The surface this binder covered was a largely helical, hydrophobic patch, bordered by loops and a few charged side chains, on ubiquinone biosynthesis O-methyltransferase.

The target sequence was: MNSINKKEIEKFSKIAEEWWDPNGKFKPLHNFNPIRIRYIKENIIKDFKIRSSDKPLKNIKLLDIGCGGGLLSEPMCRLGASVVGIDASKKNIEVAKFHAKKNKLKIDYKVASPEMLKDKKKFDVILNMEIVEHVNDIDFFIKESSKLLKKNGIMFIATLNKTLKSYVFAIVGAEYILKWLPIGTHDWEKFVKPSELIDISKKNNLSLKKLDGMNFNILDNSWKVTNDTSVNYITKFIKN

The starting design, a three-helix minibinder of 64 residues, was: GLFSEVSRIFDETDDPEELARQLVEVLSAHARANGVDPETTARLARLIYRVGREEAAEQARERQ

Every structure and outcome here was a prediction, with no binding experiment behind it. Each variant was compared with the reference, the best design up to that point. As we go, residues numbered up to 64 are the binder's, and higher numbers are the target's.

## Variant 1: position 36

Let's begin in a binder loop with p.Val36Leu, where the valine only grazed the target's Tyr176. The variant ranked worse than the start. Leu36 rested against Tyr176, and the Asn34 backbone gained a hydrogen bond to Lys179, so the contacts left the decline unexplained.

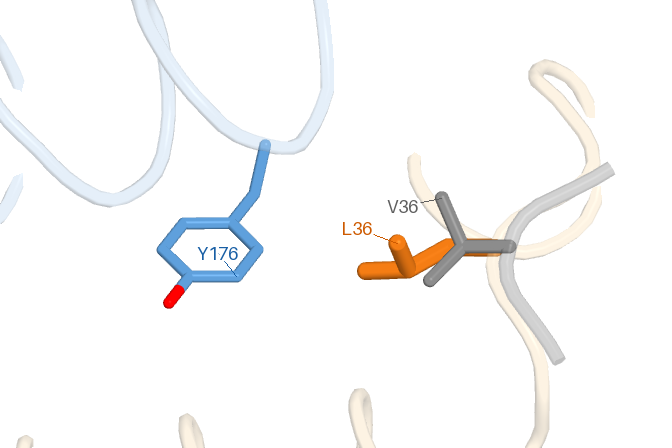
The swap p.Val36Leu, with the old side chain in gray, the new one in orange and target Tyr176 in blue. These views use one predicted model apiece and draw its polar contacts as dashes; only those that persist from model to model count as bonds in the text.

## Variant 2: positions 10 and 27

Next, p.Phe10Asp came with p.Leu27Trp. Phe10, in helix 1, had touched Leu164, Lys165, Val168 and Phe169, while Leu27, in helix 2, met Val168 and Val172. The pair scored far below the reference. No reliable bound arrangement emerged. Putting a charge against hydrophobic surface was a plausible cause, but this variant could not separate the swaps.

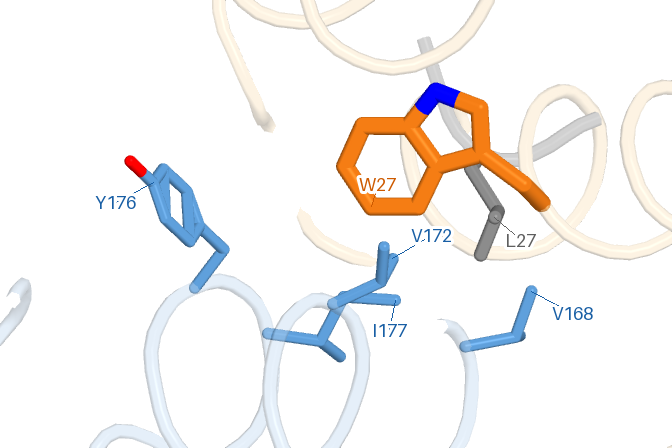
The swap p.Leu27Trp beside target Val168, Val172, Tyr176 and Ile177.

## Variant 3: positions 20 and 27

Here p.Leu27Trp, at the same contact with Val168 and Val172, was paired with p.Ala20Met, where a helix 2 alanine skimmed Leu164. The ranking was essentially unchanged. Met20 still hardly reached Leu164, while Trp27 lay against Val172, Tyr176 and Ile177. Apparently the large ring could be accommodated, at least alongside Met20.

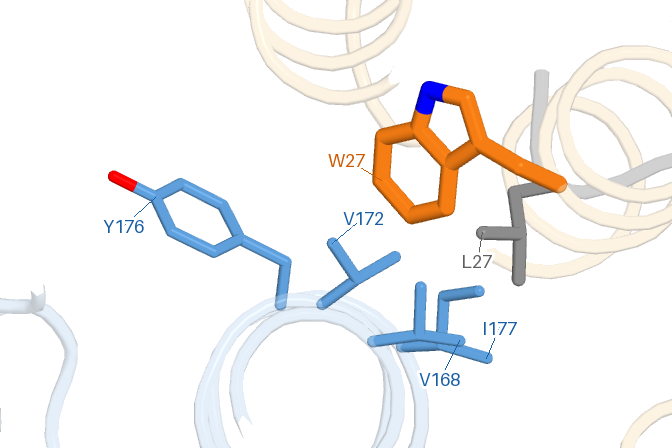
Target Val168, Val172, Tyr176 and Ile177 around p.Leu27Trp.

## Variant 4: position 44

In helix 3, p.Leu44Met replaced a leucine that leaned on Tyr176. This variant scored about level with the reference. Methionine kept Tyr176 and also reached Val172, suggesting that either hydrophobic chain could do the job.

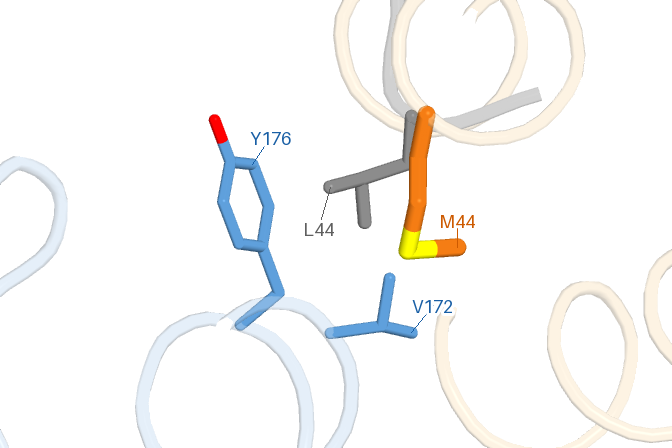
The swap p.Leu44Met with target Val172 and Tyr176.

## Variant 5: position 10

Now take p.Phe10Asp alone, removing the ring that spanned Leu164, Lys165, Val168 and Phe169. It underperformed in silico. Aspartate touched only Lys165, forming a salt bridge that probably could not repay the lost hydrophobic burial. The drop was smaller than with Trp27 present, so tryptophan's effect may have depended on its companion swap.

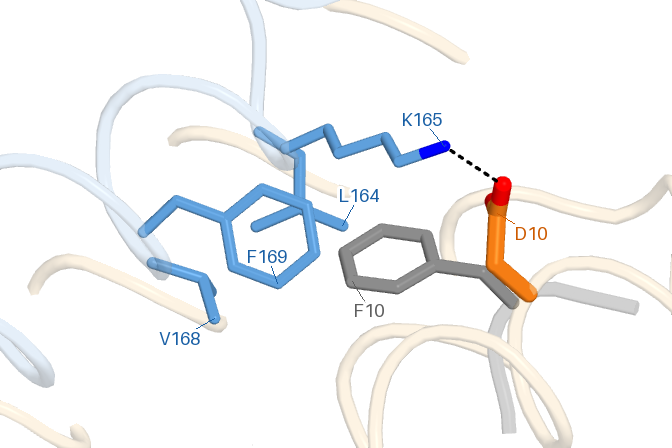
The swap p.Phe10Asp among target Leu164, Lys165, Val168 and Phe169.

## Variant 6: position 55

With p.Glu55Ile, helix 3 exchanged a glutamate that contacted Thr163 and Leu164 and hydrogen-bonded to the Leu164 backbone. The result was roughly a tie. Isoleucine retained only the packing against Leu164. Perhaps the hydrogen bond was worth little once the cost of stripping water from a carboxylate was paid.

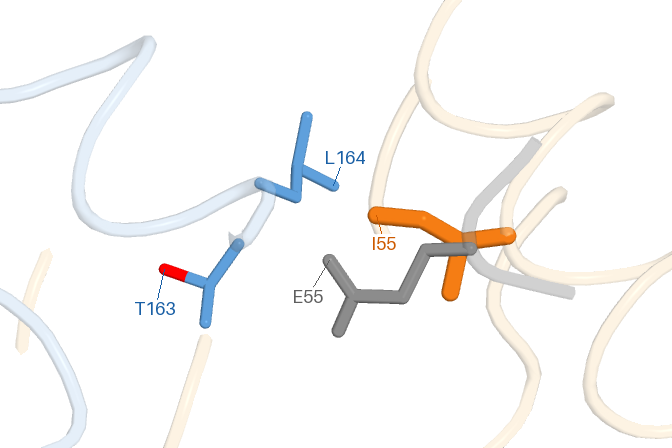
Target Thr163 and Leu164 beside p.Glu55Ile.

## Variant 7: position 31

The swap p.Ala31Ile enlarged a helix 2 residue that just brushed Ile177. It ranked worse, leaving the start as the reference. Ile31 engaged Val172 and Ile177, but contacts shifted elsewhere, with Leu23 losing Val168. The extra bulk may have altered how the helices sat.

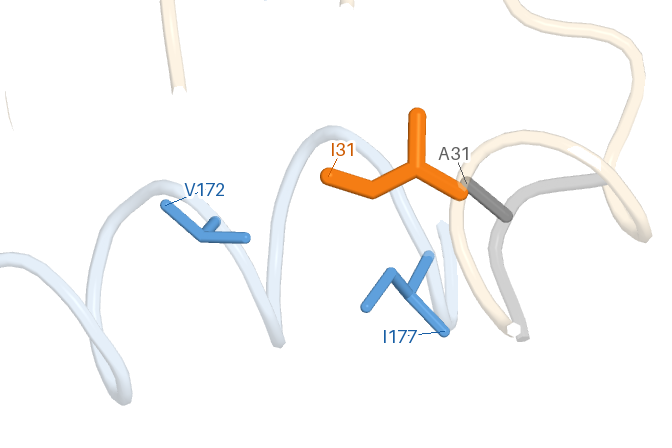
The swap p.Ala31Ile near target Val172 and Ile177.

## Variant 8: position 27

In p.Leu27Val, the helix 2 side chain facing Val168 and Val172 was shortened. This variant scored above the reference and replaced it. Val27 kept only Val172, and Leu23 lost Val168, while Ile48 picked up Val168 and Phe3 reached Gly173. Valine may have let its neighbours settle differently, although the tolerance of tryptophan alongside Met20 argued against a simple size limit.

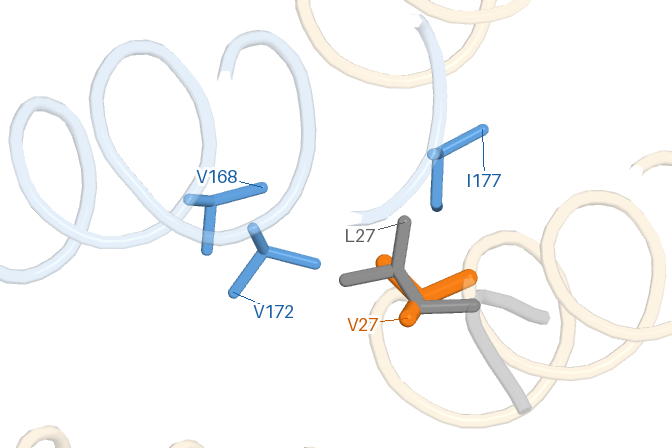
The swap p.Leu27Val with target Val168, Val172 and Ile177.

## Variant 9: positions 3 and 55

On that background came p.Phe3Tyr and p.Glu55Asp. Phe3, in helix 1, sat among Phe169, Gly173, Leu178 and Trp180, and Glu55 held its contacts with Thr163 and Leu164. Together they outperformed the reference in silico, and both were carried forward.

Tyr3 preserved the ring's packing and added hydrogen bonds to the backbone of Phe169 and Ala174. Asp55 kept glutamate's contacts, including the backbone hydrogen bond. Nearby, Glu54 gained packing against Trp188, and Glu58 lost its salt bridge to Lys193. A hydroxyl anchoring the ring was an attractive explanation, but neither swap was tested alone.

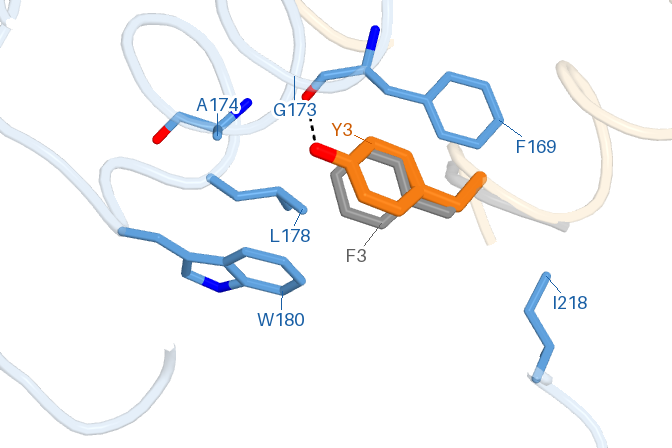
The swap p.Phe3Tyr among target Phe169, Gly173, Ala174, Leu178, Trp180 and Ile218.

## Variant 10: position 19

Back in helix 2, p.Leu19Tyr changed a leucine that rested on Leu164. The design ranked far worse. Tyr19 still touched Leu164, but Asp55 no longer packed there. The larger, more polar ring might have crowded this corner, though the modest contact changes hardly accounted for so large a fall.

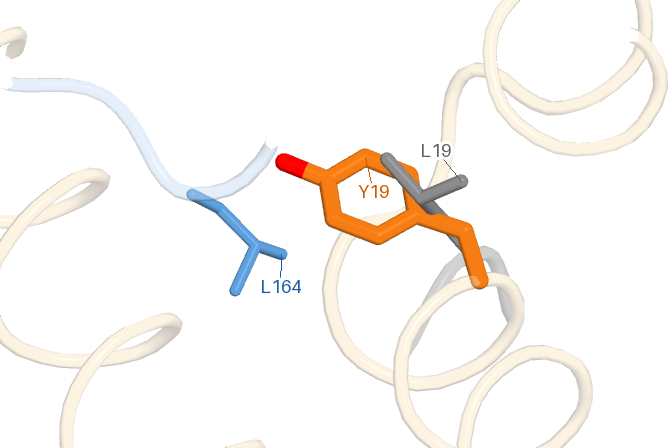
Target Leu164 next to p.Leu19Tyr.

## Variant 11: positions 48 and 58

Two helix 3 side chains were trimmed by p.Ile48Val and p.Glu58Ala. In the reference, they touched Tyr167 and Lys193, respectively. Little changed in the ranking, and neither swap was kept. Both smaller residues retained their partners, and Asp55 gained a salt bridge to Lys193, so the removed atoms seemed dispensable in this combination.

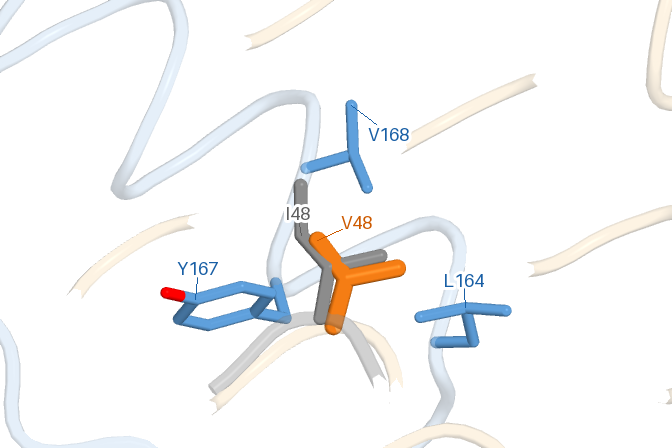
The swap p.Ile48Val beside target Leu164, Tyr167 and Val168.

## Variant 12: positions 25 and 55

Then p.Glu25Arg reversed a helix 2 charge that had no lasting target contact, while p.Asp55Glu lengthened the acid beside Thr163 and Leu164. This combination scored below the reference. Arg25 found no steady partner, and Glu55 reproduced aspartate's contacts, but Glu54 lost its packing against Trp188. The shorter acid may have seated helix 3 better, though an effect of Arg25 could not be excluded.

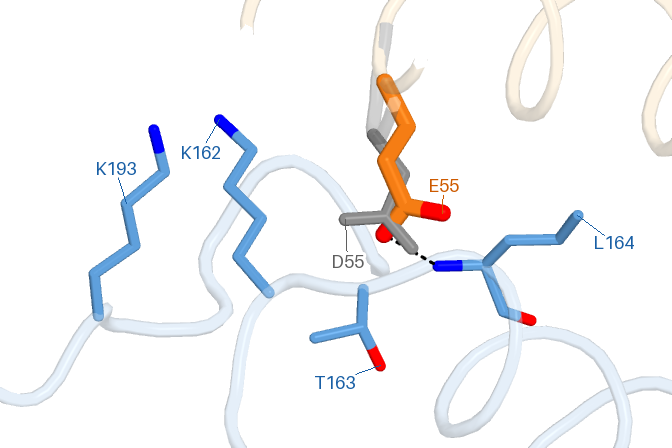
The swap p.Asp55Glu with target Lys162, Thr163, Leu164 and Lys193.

## Variant 13: position 10

The swap p.Phe10Tyr added a hydroxyl to a ring that by now touched Leu164 and Lys165. In silico, it underperformed. Tyr10 hydrogen-bonded to the Lys165 backbone, but both it and Leu19 lost Leu164. As with aspartate, a polar interaction appeared to be a poor trade for hydrophobic cover.

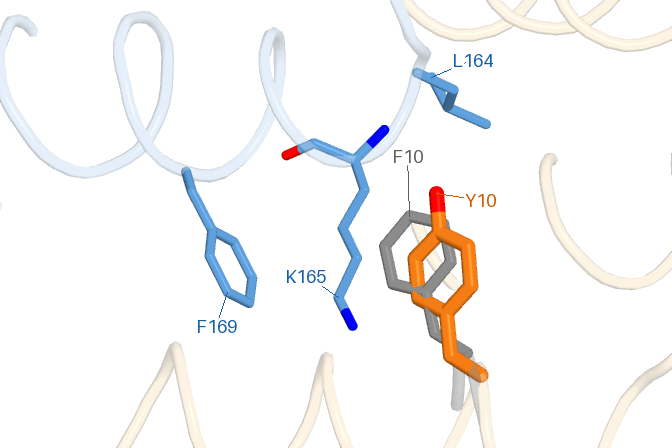
Target Leu164, Lys165 and Phe169 around p.Phe10Tyr.

## Variant 14: position 51

With p.Val51Phe, a ring replaced the helix 3 valine that met Leu164, Tyr167 and Trp188. The variant ranked better and became the reference. Phe51 gave up Leu164 but kept Tyr167 and Trp188, and Asp55 formed a salt bridge with Lys193. That bridge had also appeared in variants that did not improve, making aromatic packing the likelier reason.

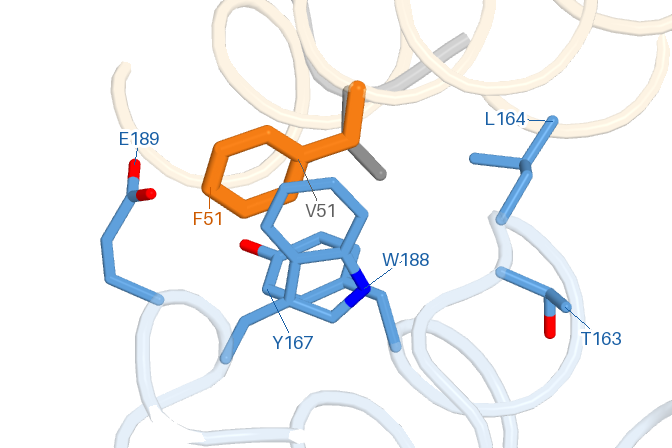
The swap p.Val51Phe among target Thr163, Leu164, Tyr167, Trp188 and Glu189.

## What the predictions favored

The best design overall carried p.Phe3Tyr, p.Leu27Val, p.Val51Phe and p.Glu55Asp. It ranked far better than the start, with a confidently predicted interface.

Its sequence was: GLYSEVSRIFDETDDPEELARQLVEVVSAHARANGVDPETTARLARLIYRFGREDAAEQARERQ

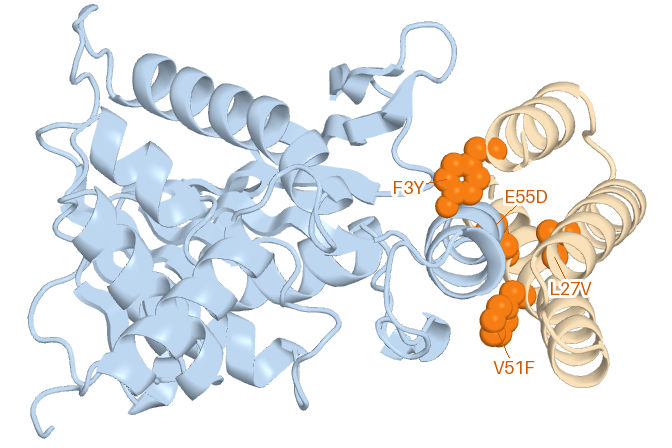
The whole final complex, with the target in pale blue, the binder in pale orange and side chains that differ from the start as orange spheres.

So what did this target want? The predictions favored hydrophobic cover from Leu164 to Ile177, supplied by binder residues including Val6, Phe10, Leu19, Leu23, a compact Val27, and leucine or methionine at 44. Aromatic rings flanked that cover: Tyr3 reached the target's backbone, and Phe51 met Tyr167 and Trp188. At the polar edge, Arg50 paired with Glu189 and Asp55 with Lys193, though the preference for Asp55, like that for Tyr3, rested on paired swaps.

The predictions argued against charge or a hydroxyl at binder position 10, tyrosine at 19, and extra bulk at 31 or 36. Added contacts alone did not promise better predicted binding, and new polar bonds looked most useful where the existing hydrophobic packing survived.